# A minibinder against a Cardinium ankyrin repeat protein

The starting design is an 80-residue helical minibinder that lays its third helix across the target, with support from the second and fourth. The target is an ankyrin repeat domain-containing protein from the Cardinium endosymbiont of Dermatophagoides farinae. All structures and binding outcomes here are computed, and none has been measured.

Target sequence: MKDNINSVNKDGNTCAHLAVMQLSPTYNPYALKEMLKAYPNDIDLNIKNNEGKAPLDIAKENGDSYVCAIIEEHQKQYPK

Starting design: PSEIERRGAEARAIFERIRNSKAYSKVRKEGSPEYAFNYLRIQVRGEVRQRIERIGEVTEEDEREIMEEVDRILEEFRNQ

Folding the sequences together gives this model.
Amino acid sequence: MKDNINSVNKDGNTCAHLAVMQLSPTYNPYALKEMLKAYPNDIDLNIKNNEGKAPLDIAKENGDSYVCAIIEEHQKQYPK
Amino acid sequence: PSEIERRGAEARAIFERIRNSKAYSKVRKEGSPEYAFNYLRIQVRGEVRQRIERIGEVTEEDEREIMEEVDRILEEFRNQ
Repeated sequence: MKDNINSVNKDGNTCAHLAVMQLSPTYNPYALKEMLKAYPNDIDLNIKNNEGKAPLDIAKENGDSYVCAIIEEHQKQYPK
Repeated sequence: PSEIERRGAEARAIFERIRNSKAYSKVRKEGSPEYAFNYLRIQVRGEVRQRIERIGEVTEEDEREIMEEVDRILEEFRNQ
């Protein structure tokens, strides 16, 4: 069965959204880095969840400069 | 035991911990089986890579073989 890295849960969150949710047990910047390494062209970091937020929006709200840098560097290497 | 065997045992331990975690339980309830497996795969692979980076003495060839063992563990679980 093929993976769909851009699939969403009931809240519209991709796995990338979950990785950047700082107050959630799913928070994991290393998992985010793994997603970007494994699916560099396929991952869509612009998908907005049911709150209208992409993963970068969440990282910015949290003031998470490390995660913001990870996402922004990826977007520079793989512009849409 | 060889470096690959030692790191493979560590990878299985990481897999079991994450598979039994509250985060994974939540993800399983909130998304499809495919979504949950994608989450699990990324989390386990990410943590294993983090451990490899912290060691700093793992060759690229050994890292590749360790990640292949991780993928075998995950695929066994998917097929159960």

On the binder, Tyr35 rests against the target loop around Val8, Ile42 meets target Ala31 and Met35, and Gln43 hydrogen-bonds to target Asn28. Binder Arg45 and Arg49 form salt bridges with target Glu34.

Each candidate is compared with the parent sequence, the best design up to that point. Target residues are always marked as such, and all others are the binder's.

## The Lys10 loop and helical face of the target

Think of aspartate in place of both Glu30 and Glu53 as a predicted upgrade to binding. Asp30 keeps the backbone hydrogen bond to target Lys10 and adds contact with target Asn9, though it remains near the like charge of target Asp11. Position 53 only grazes target Tyr30 either way. The shorter acid at 30 may fit the loop more closely, but neither mutation is tested alone. Both are carried forward.

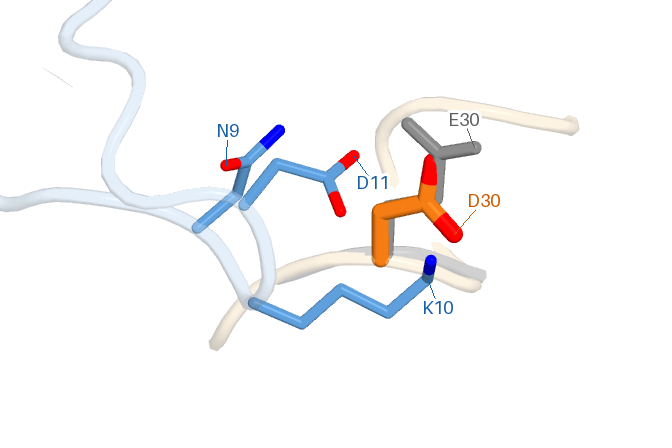
Aspartate in place of Glu30 beside target Asn9, Lys10 and Asp11, with the old side chain gray, the new one orange and target residues blue. Only one of the repeated predictions is pictured each time, with dashes for its possible hydrogen bonds; the description keeps to bonds found in a majority of the models.

With alanine in place of Ser25, phenylalanine in place of Ile42 and methionine in place of Gln50, predicted binding moves sharply upward. Where isoleucine touched target Ala31 and Met35, Phe42 spans target Glu34, Met35, Ala38 and Tyr39. Met50 lies against target Tyr30, as glutamine did, and position 25 makes no lasting contact. Burial of more nonpolar surface by the ring is a plausible cause, possibly helped by the methionine. All three join the parent sequence.

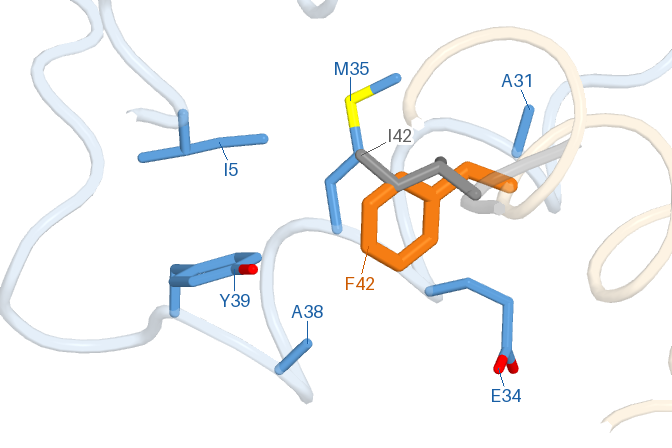
Phenylalanine in place of Ile42, among target Ala31, Glu34, Met35, Ala38 and Tyr39.

For this binder, tryptophan in place of Val27, glutamine in place of Asp30 and methionine in place of Gln43 are predicted to hinder binding severely. Met43 touches target Thr26 but gives up glutamine's hydrogen bonds to target Asn28. Gln30 keeps the backbone bond to target Lys10 without the packing, while Trp27 meets target Leu18 as valine did. The lost hydrogen bonds may outweigh any relief from removing a charge near target Asp11.

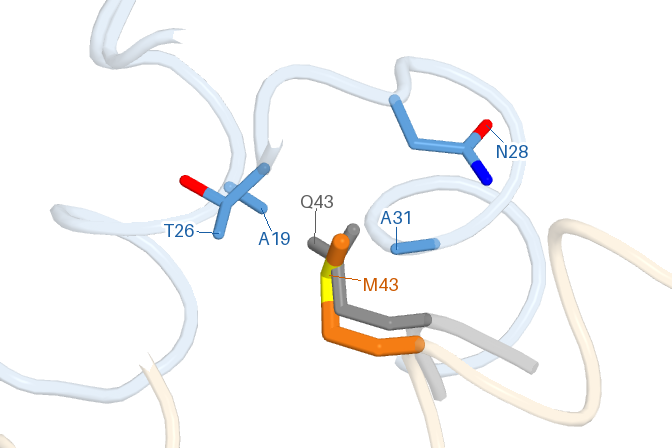
Methionine in place of Gln43, near target Thr26, Asn28 and Ala31.

The candidate with isoleucine in place of Ala23, alanine in place of Glu34 and valine in place of Phe42 is classed as strongly affinity-reducing in the predictions. Valine cannot reach target Ala38 and Tyr39, and Ala34 loses the hydrogen bonds to the backbone of target Asp3 and Asn4. Ile23 adds contact with target Ser24 and Pro25, apparently too little to compensate. The parent sequence stands.

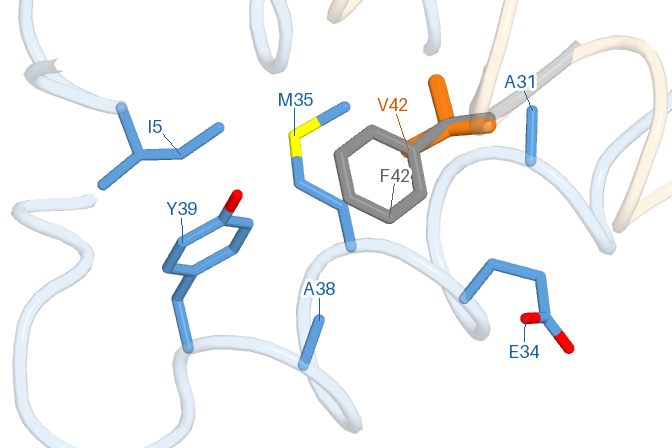
Valine in place of Phe42, facing target Ala31, Glu34, Met35, Ala38 and Tyr39.

## The target's N-terminal patch and Asn28

Aspartate in place of Glu34 and methionine in place of Tyr35 together strengthen predicted binding. Met35 loses tyrosine's hydrogen bond to the backbone of target Asn13 but still covers target Val8, Asn9, Thr14, Cys15 and Leu18. Asp34 withdraws from target Asp3, shedding both hydrogen bonding and a like-charge approach, and Phe42 gains contact with target Ala31. Reduced repulsion or easier seating of the helix could explain the gain. Both mutations are kept.

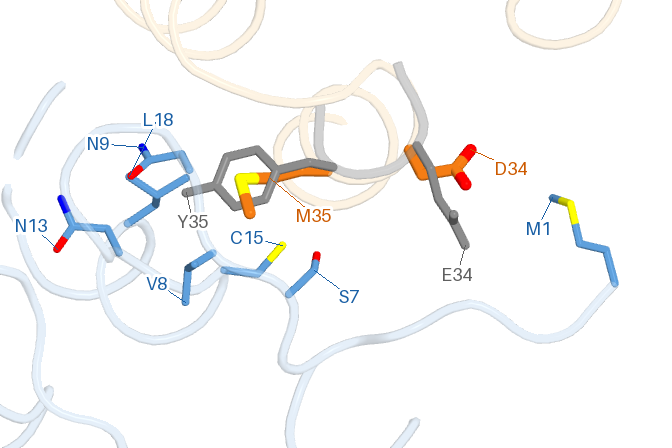
Methionine in place of Tyr35 and aspartate in place of Glu34, with target Met1, Val8, Asn9, Cys15 and Leu18.

Methionine in place of Ala23 with isoleucine in place of Gln43 amounts to a downgrade in computed binding. Met23 touches target Leu23 and Ser24, which alanine already reached. Ile43 keeps the backbone hydrogen bond to target Asn28 but loses the side-chain one, and it meets target Ala31 while Phe42 loses that contact. Nonpolar packing seems a poor exchange for the amide's hydrogen bond.

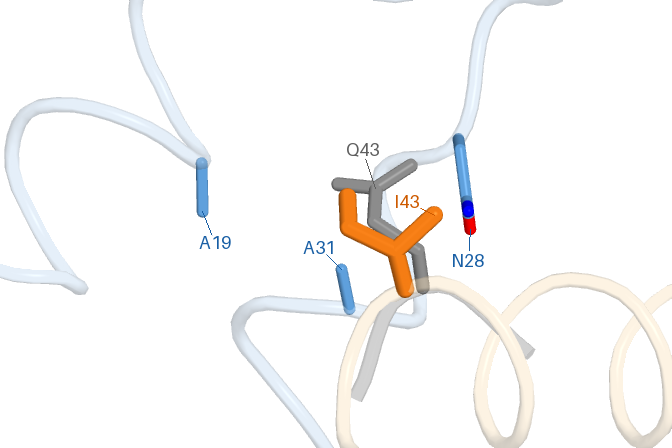
Isoleucine in place of Gln43, near target Ala19, Asn28 and Ala31.

With glutamate in place of both Asp30 and Met35, and alanine in place of Gln43, modelled binding heads steeply downward. Glu35 touches target Ser7 and bonds to the backbone of target Val8, but leaves target Cys15 and Leu18, probably because a charge is costly to bury there. Glu30 loses the backbone bond to target Lys10, and Ala43 no longer bonds to target Asn28. Any of these losses could contribute.

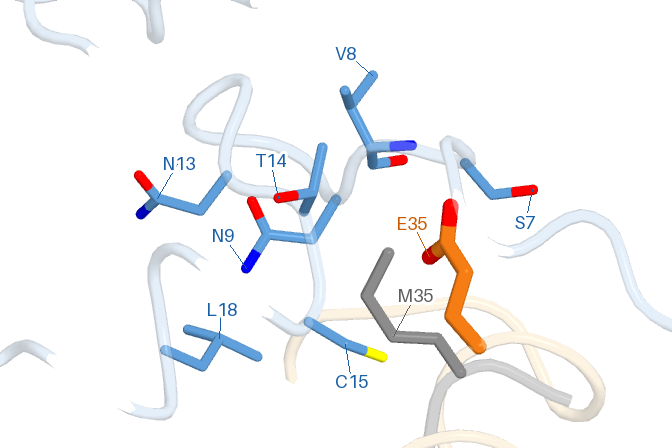
Glutamate in place of Met35, beside target Ser7, Val8, Cys15 and Leu18.

## Around target Glu34 and Leu18

For this binder, glutamine in place of Arg45 and lysine in place of Arg49 are predicted to be binding-neutral. Both salt bridges to target Glu34 disappear, yet Gln45 still leans on that residue and Lys49 on target Tyr30. The bridges may be worth little, since water competes for surface charges and Arg49 also sits near positive target Lys37. Neither mutation is kept.

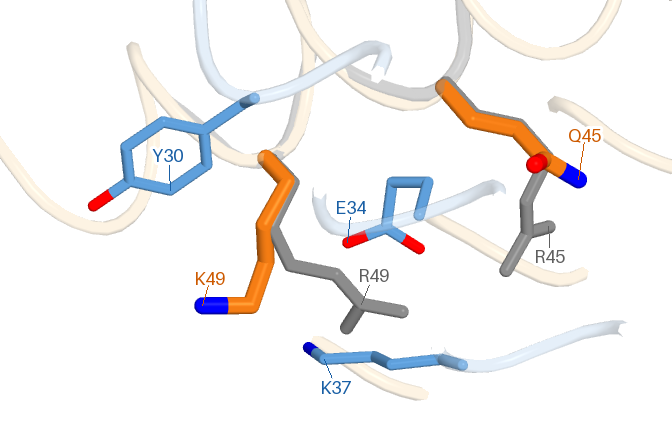
Lysine in place of Arg49 and glutamine in place of Arg45, with target Tyr30, Glu34 and Lys37.

Arginine in place of Lys29 and alanine in place of Arg49 give a candidate computed to be affinity-neutral. Position 29 stays off the interface. Ala49 loses the salt bridge but still touches target Tyr30, again suggesting that this arginine is dispensable. The parent sequence is unchanged.

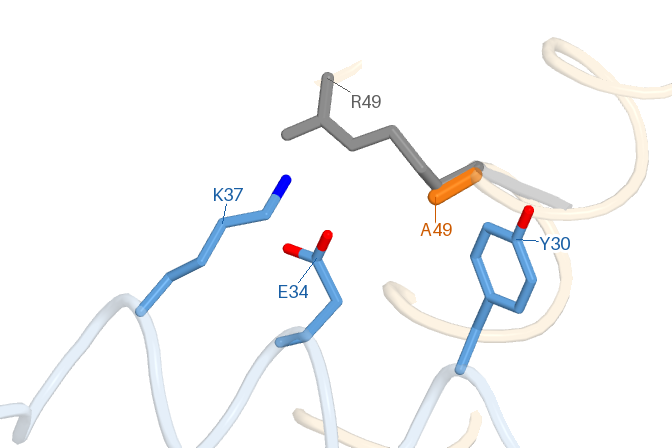
Alanine in place of Arg49, near target Tyr30, Glu34 and Lys37.

Phenylalanine in place of Met35 and tyrosine in place of Phe42 leave predicted binding about the same. Phe35 covers methionine's patch and adds target Ser7 and Asn13, while Tyr42 keeps the ring's contacts except for target Ala31. Both sites appear to accept another large, mostly nonpolar side chain, although opposing effects could be cancelling. The pair is not adopted.

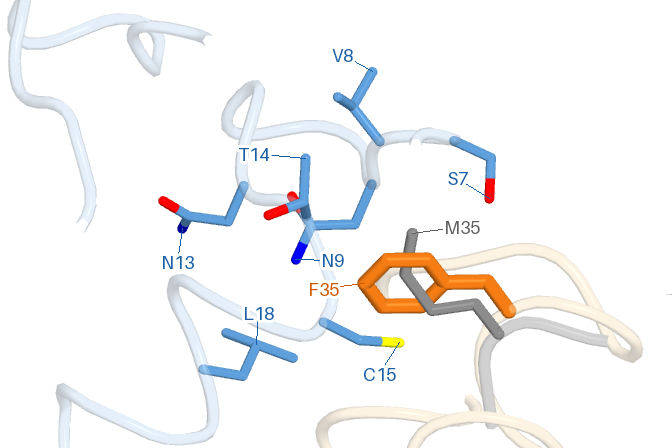
Phenylalanine in place of Met35, against target Ser7, Val8, Asn13, Cys15 and Leu18.

## Along the binder's third helix

Think of glutamate in place of Ala13, leucine in place of Phe15 and asparagine in place of Asp34 as neutral for predicted binding. The first two lie on the first helix, with no lasting target contact. Position 34 goes from brushing target Met1 to brushing target Asp3, so the interface hardly changes. None is carried forward.

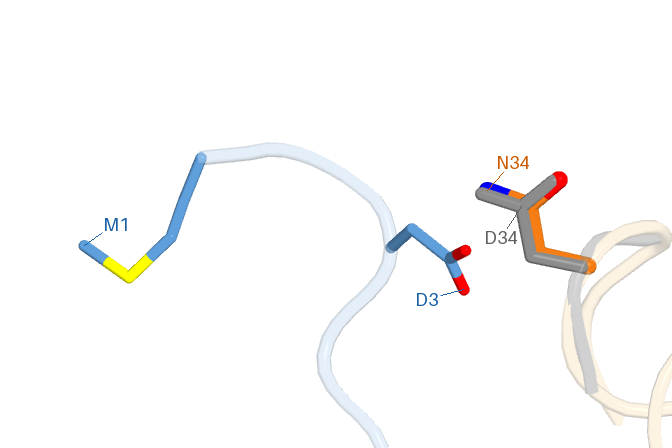
Asparagine in place of Asp34, near target Met1 and Asp3.

Isoleucine in place of Gly46 and leucine in place of Asp53 send computed binding sharply downward. Gly46 lies just over target Asn28, Tyr30, Ala31 and Glu34, and isoleucine presses into target Tyr30 and Ala31. Leu53 loses aspartate's hydrogen bond and packing with target Tyr30. Ala23 and Val27 also lose their contacts, which suggests that bulk at 46 may shift the whole binder.

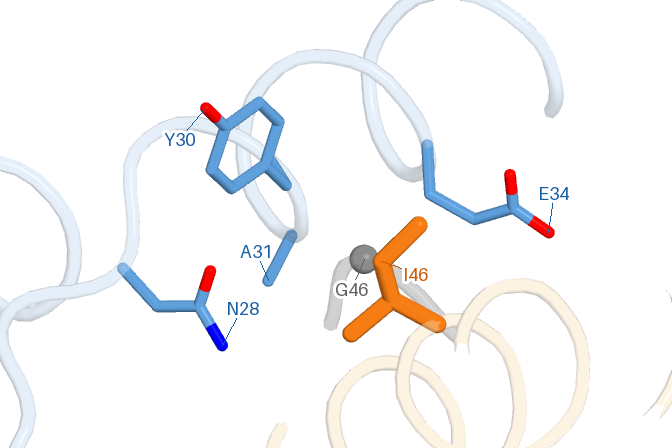
Isoleucine in place of Gly46, facing target Asn28, Tyr30, Ala31 and Glu34.

For this binder, lysine in place of Asp34 and tyrosine in place of Arg41 are expected to make little difference to binding. Lys34 rests on target Asp3 without forming a salt bridge, and Tyr41 loses arginine's faint contact with target Ala38 and Tyr39. Both positions seem peripheral, and the parent sequence stays.

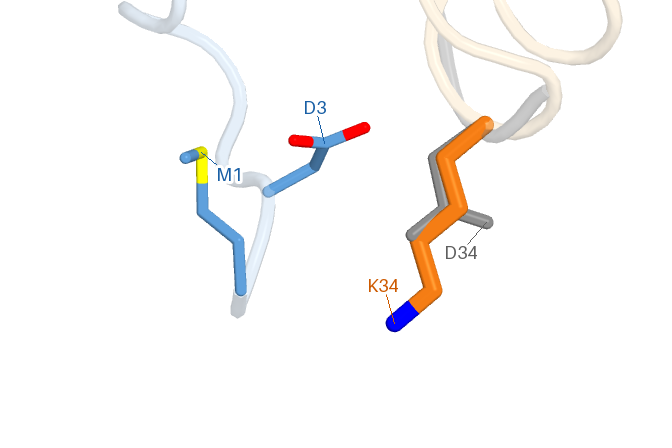
Lysine in place of Asp34, near target Met1 and Asp3.

The candidate with tyrosine in place of Asp34 and leucine in place of both Phe42 and Gln43 is predicted to be strongly affinity-reducing. Leu42 holds only target Glu34 and Met35, Leu43 lacks the side-chain bond to target Asn28, and binder Met35 slips off target Leu18. Tyr34 gains packing with target Asp3 and Asn4, but contact at the rim apparently cannot repay losses in the centre.

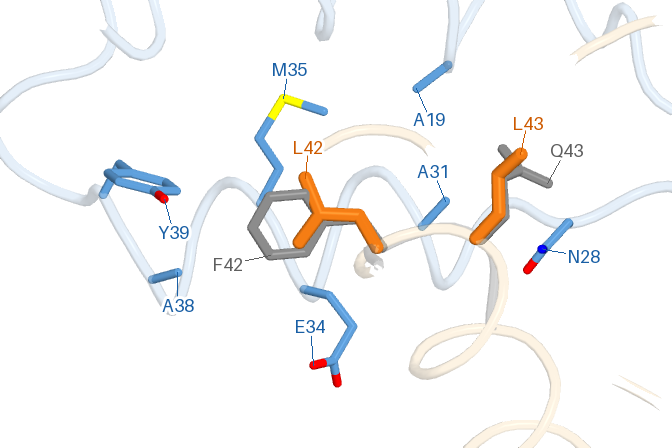
Leucine in place of both Phe42 and Gln43, with target Asn28, Ala31, Glu34, Met35, Ala38 and Tyr39.

## From target Leu18 to Tyr30

Valine in place of Tyr39 and tyrosine in place of Glu47 weaken modelled binding. Val39 still touches target Leu18, and position 47 only skims target Thr26 and Asn28 either way, so these contacts explain little. The cost may be indirect, as Val27 leaves target Leu18 and Ala23 leaves target Ser24.

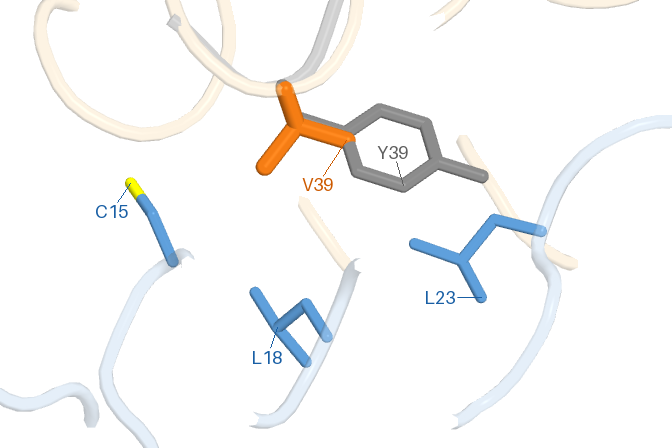
Valine in place of Tyr39, near target Cys15, Leu18 and Leu23.

Leucine in place of Ala23 with glutamine in place of Arg49 is a predicted downgrade to binding. Leu23 reaches nothing beyond target Leu23 and Ser24, and Gln49 keeps target Tyr30 while losing the salt bridge. Because earlier candidates tolerate the loss of that bridge, bulk at 23 is the likelier cause, though the contacts do not show why.

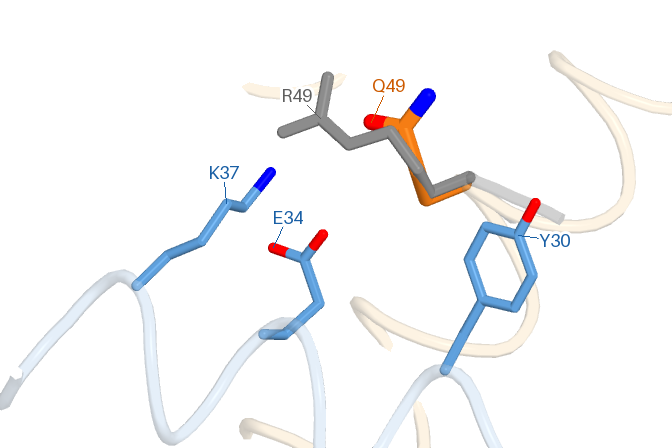
Glutamine in place of Arg49, near target Tyr30, Glu34 and Lys37.

With phenylalanine in place of Ala23, glutamine in place of Arg45 and arginine in place of Met50, predicted binding moves downward. Phe23 trades target Leu23 and Ser24 for target Pro25, and Gln43 loses its backbone bond to target Asn28. Arg50 still lies on target Tyr30 but brings a charge. Gln45 gives up a salt bridge, a loss tolerated earlier, so suspicion falls on positions 23 and 50.

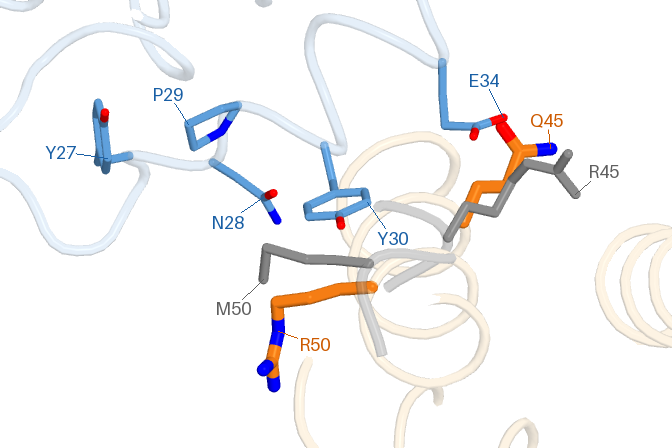
Arginine in place of Met50 and glutamine in place of Arg45, with target Asn28, Tyr30 and Glu34.

## The whole interface

The best design is the fifth candidate, which carries Ala25, Asp30, Asp34, Met35, Phe42, Met50 and Asp53. It is predicted to bind far better than the starting design, and its interface is modelled with confidence.

Final design: PSEIERRGAEARAIFERIRNSKAYAKVRKDGSPDMAFNYLRFQVRGEVRMRIDRIGEVTEEDEREIMEEVDRILEEFRNQ

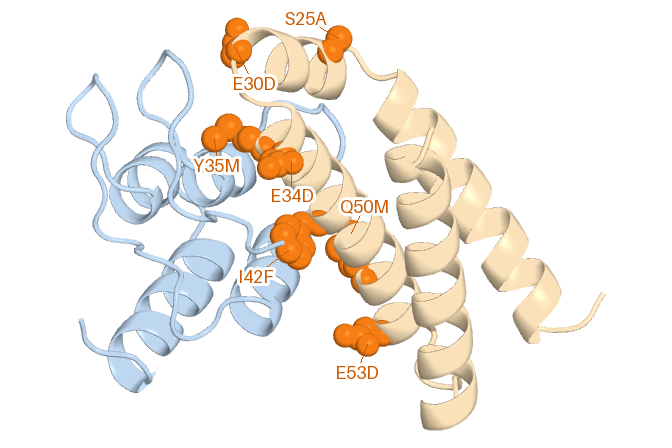
The final complex, with the target pale blue, the binder pale orange and side chains that differ from the start as orange spheres.

Every candidate combines mutations, so preferences at single positions are inferences. The predictions favor an interface carried by binder positions 35, 42 and 43. Position 42 suits an aromatic ring that reaches target Ala38 and Tyr39, position 35 a large uncharged residue such as methionine or phenylalanine over target Cys15 and Leu18, and position 43 a glutamine bonded to target Asn28. Around these, they favor Asp30 beside target Lys10, Tyr39 on target Leu18, and Met50 and Asp53 at target Tyr30. Positions 34, 41, 45 and 49 leave room for variation, and the salt bridges to target Glu34 appear optional.

The predictions argue against a smaller aliphatic residue at 42, an acid at 35, a nonpolar replacement at 43, and added bulk at Ala23 or Gly46.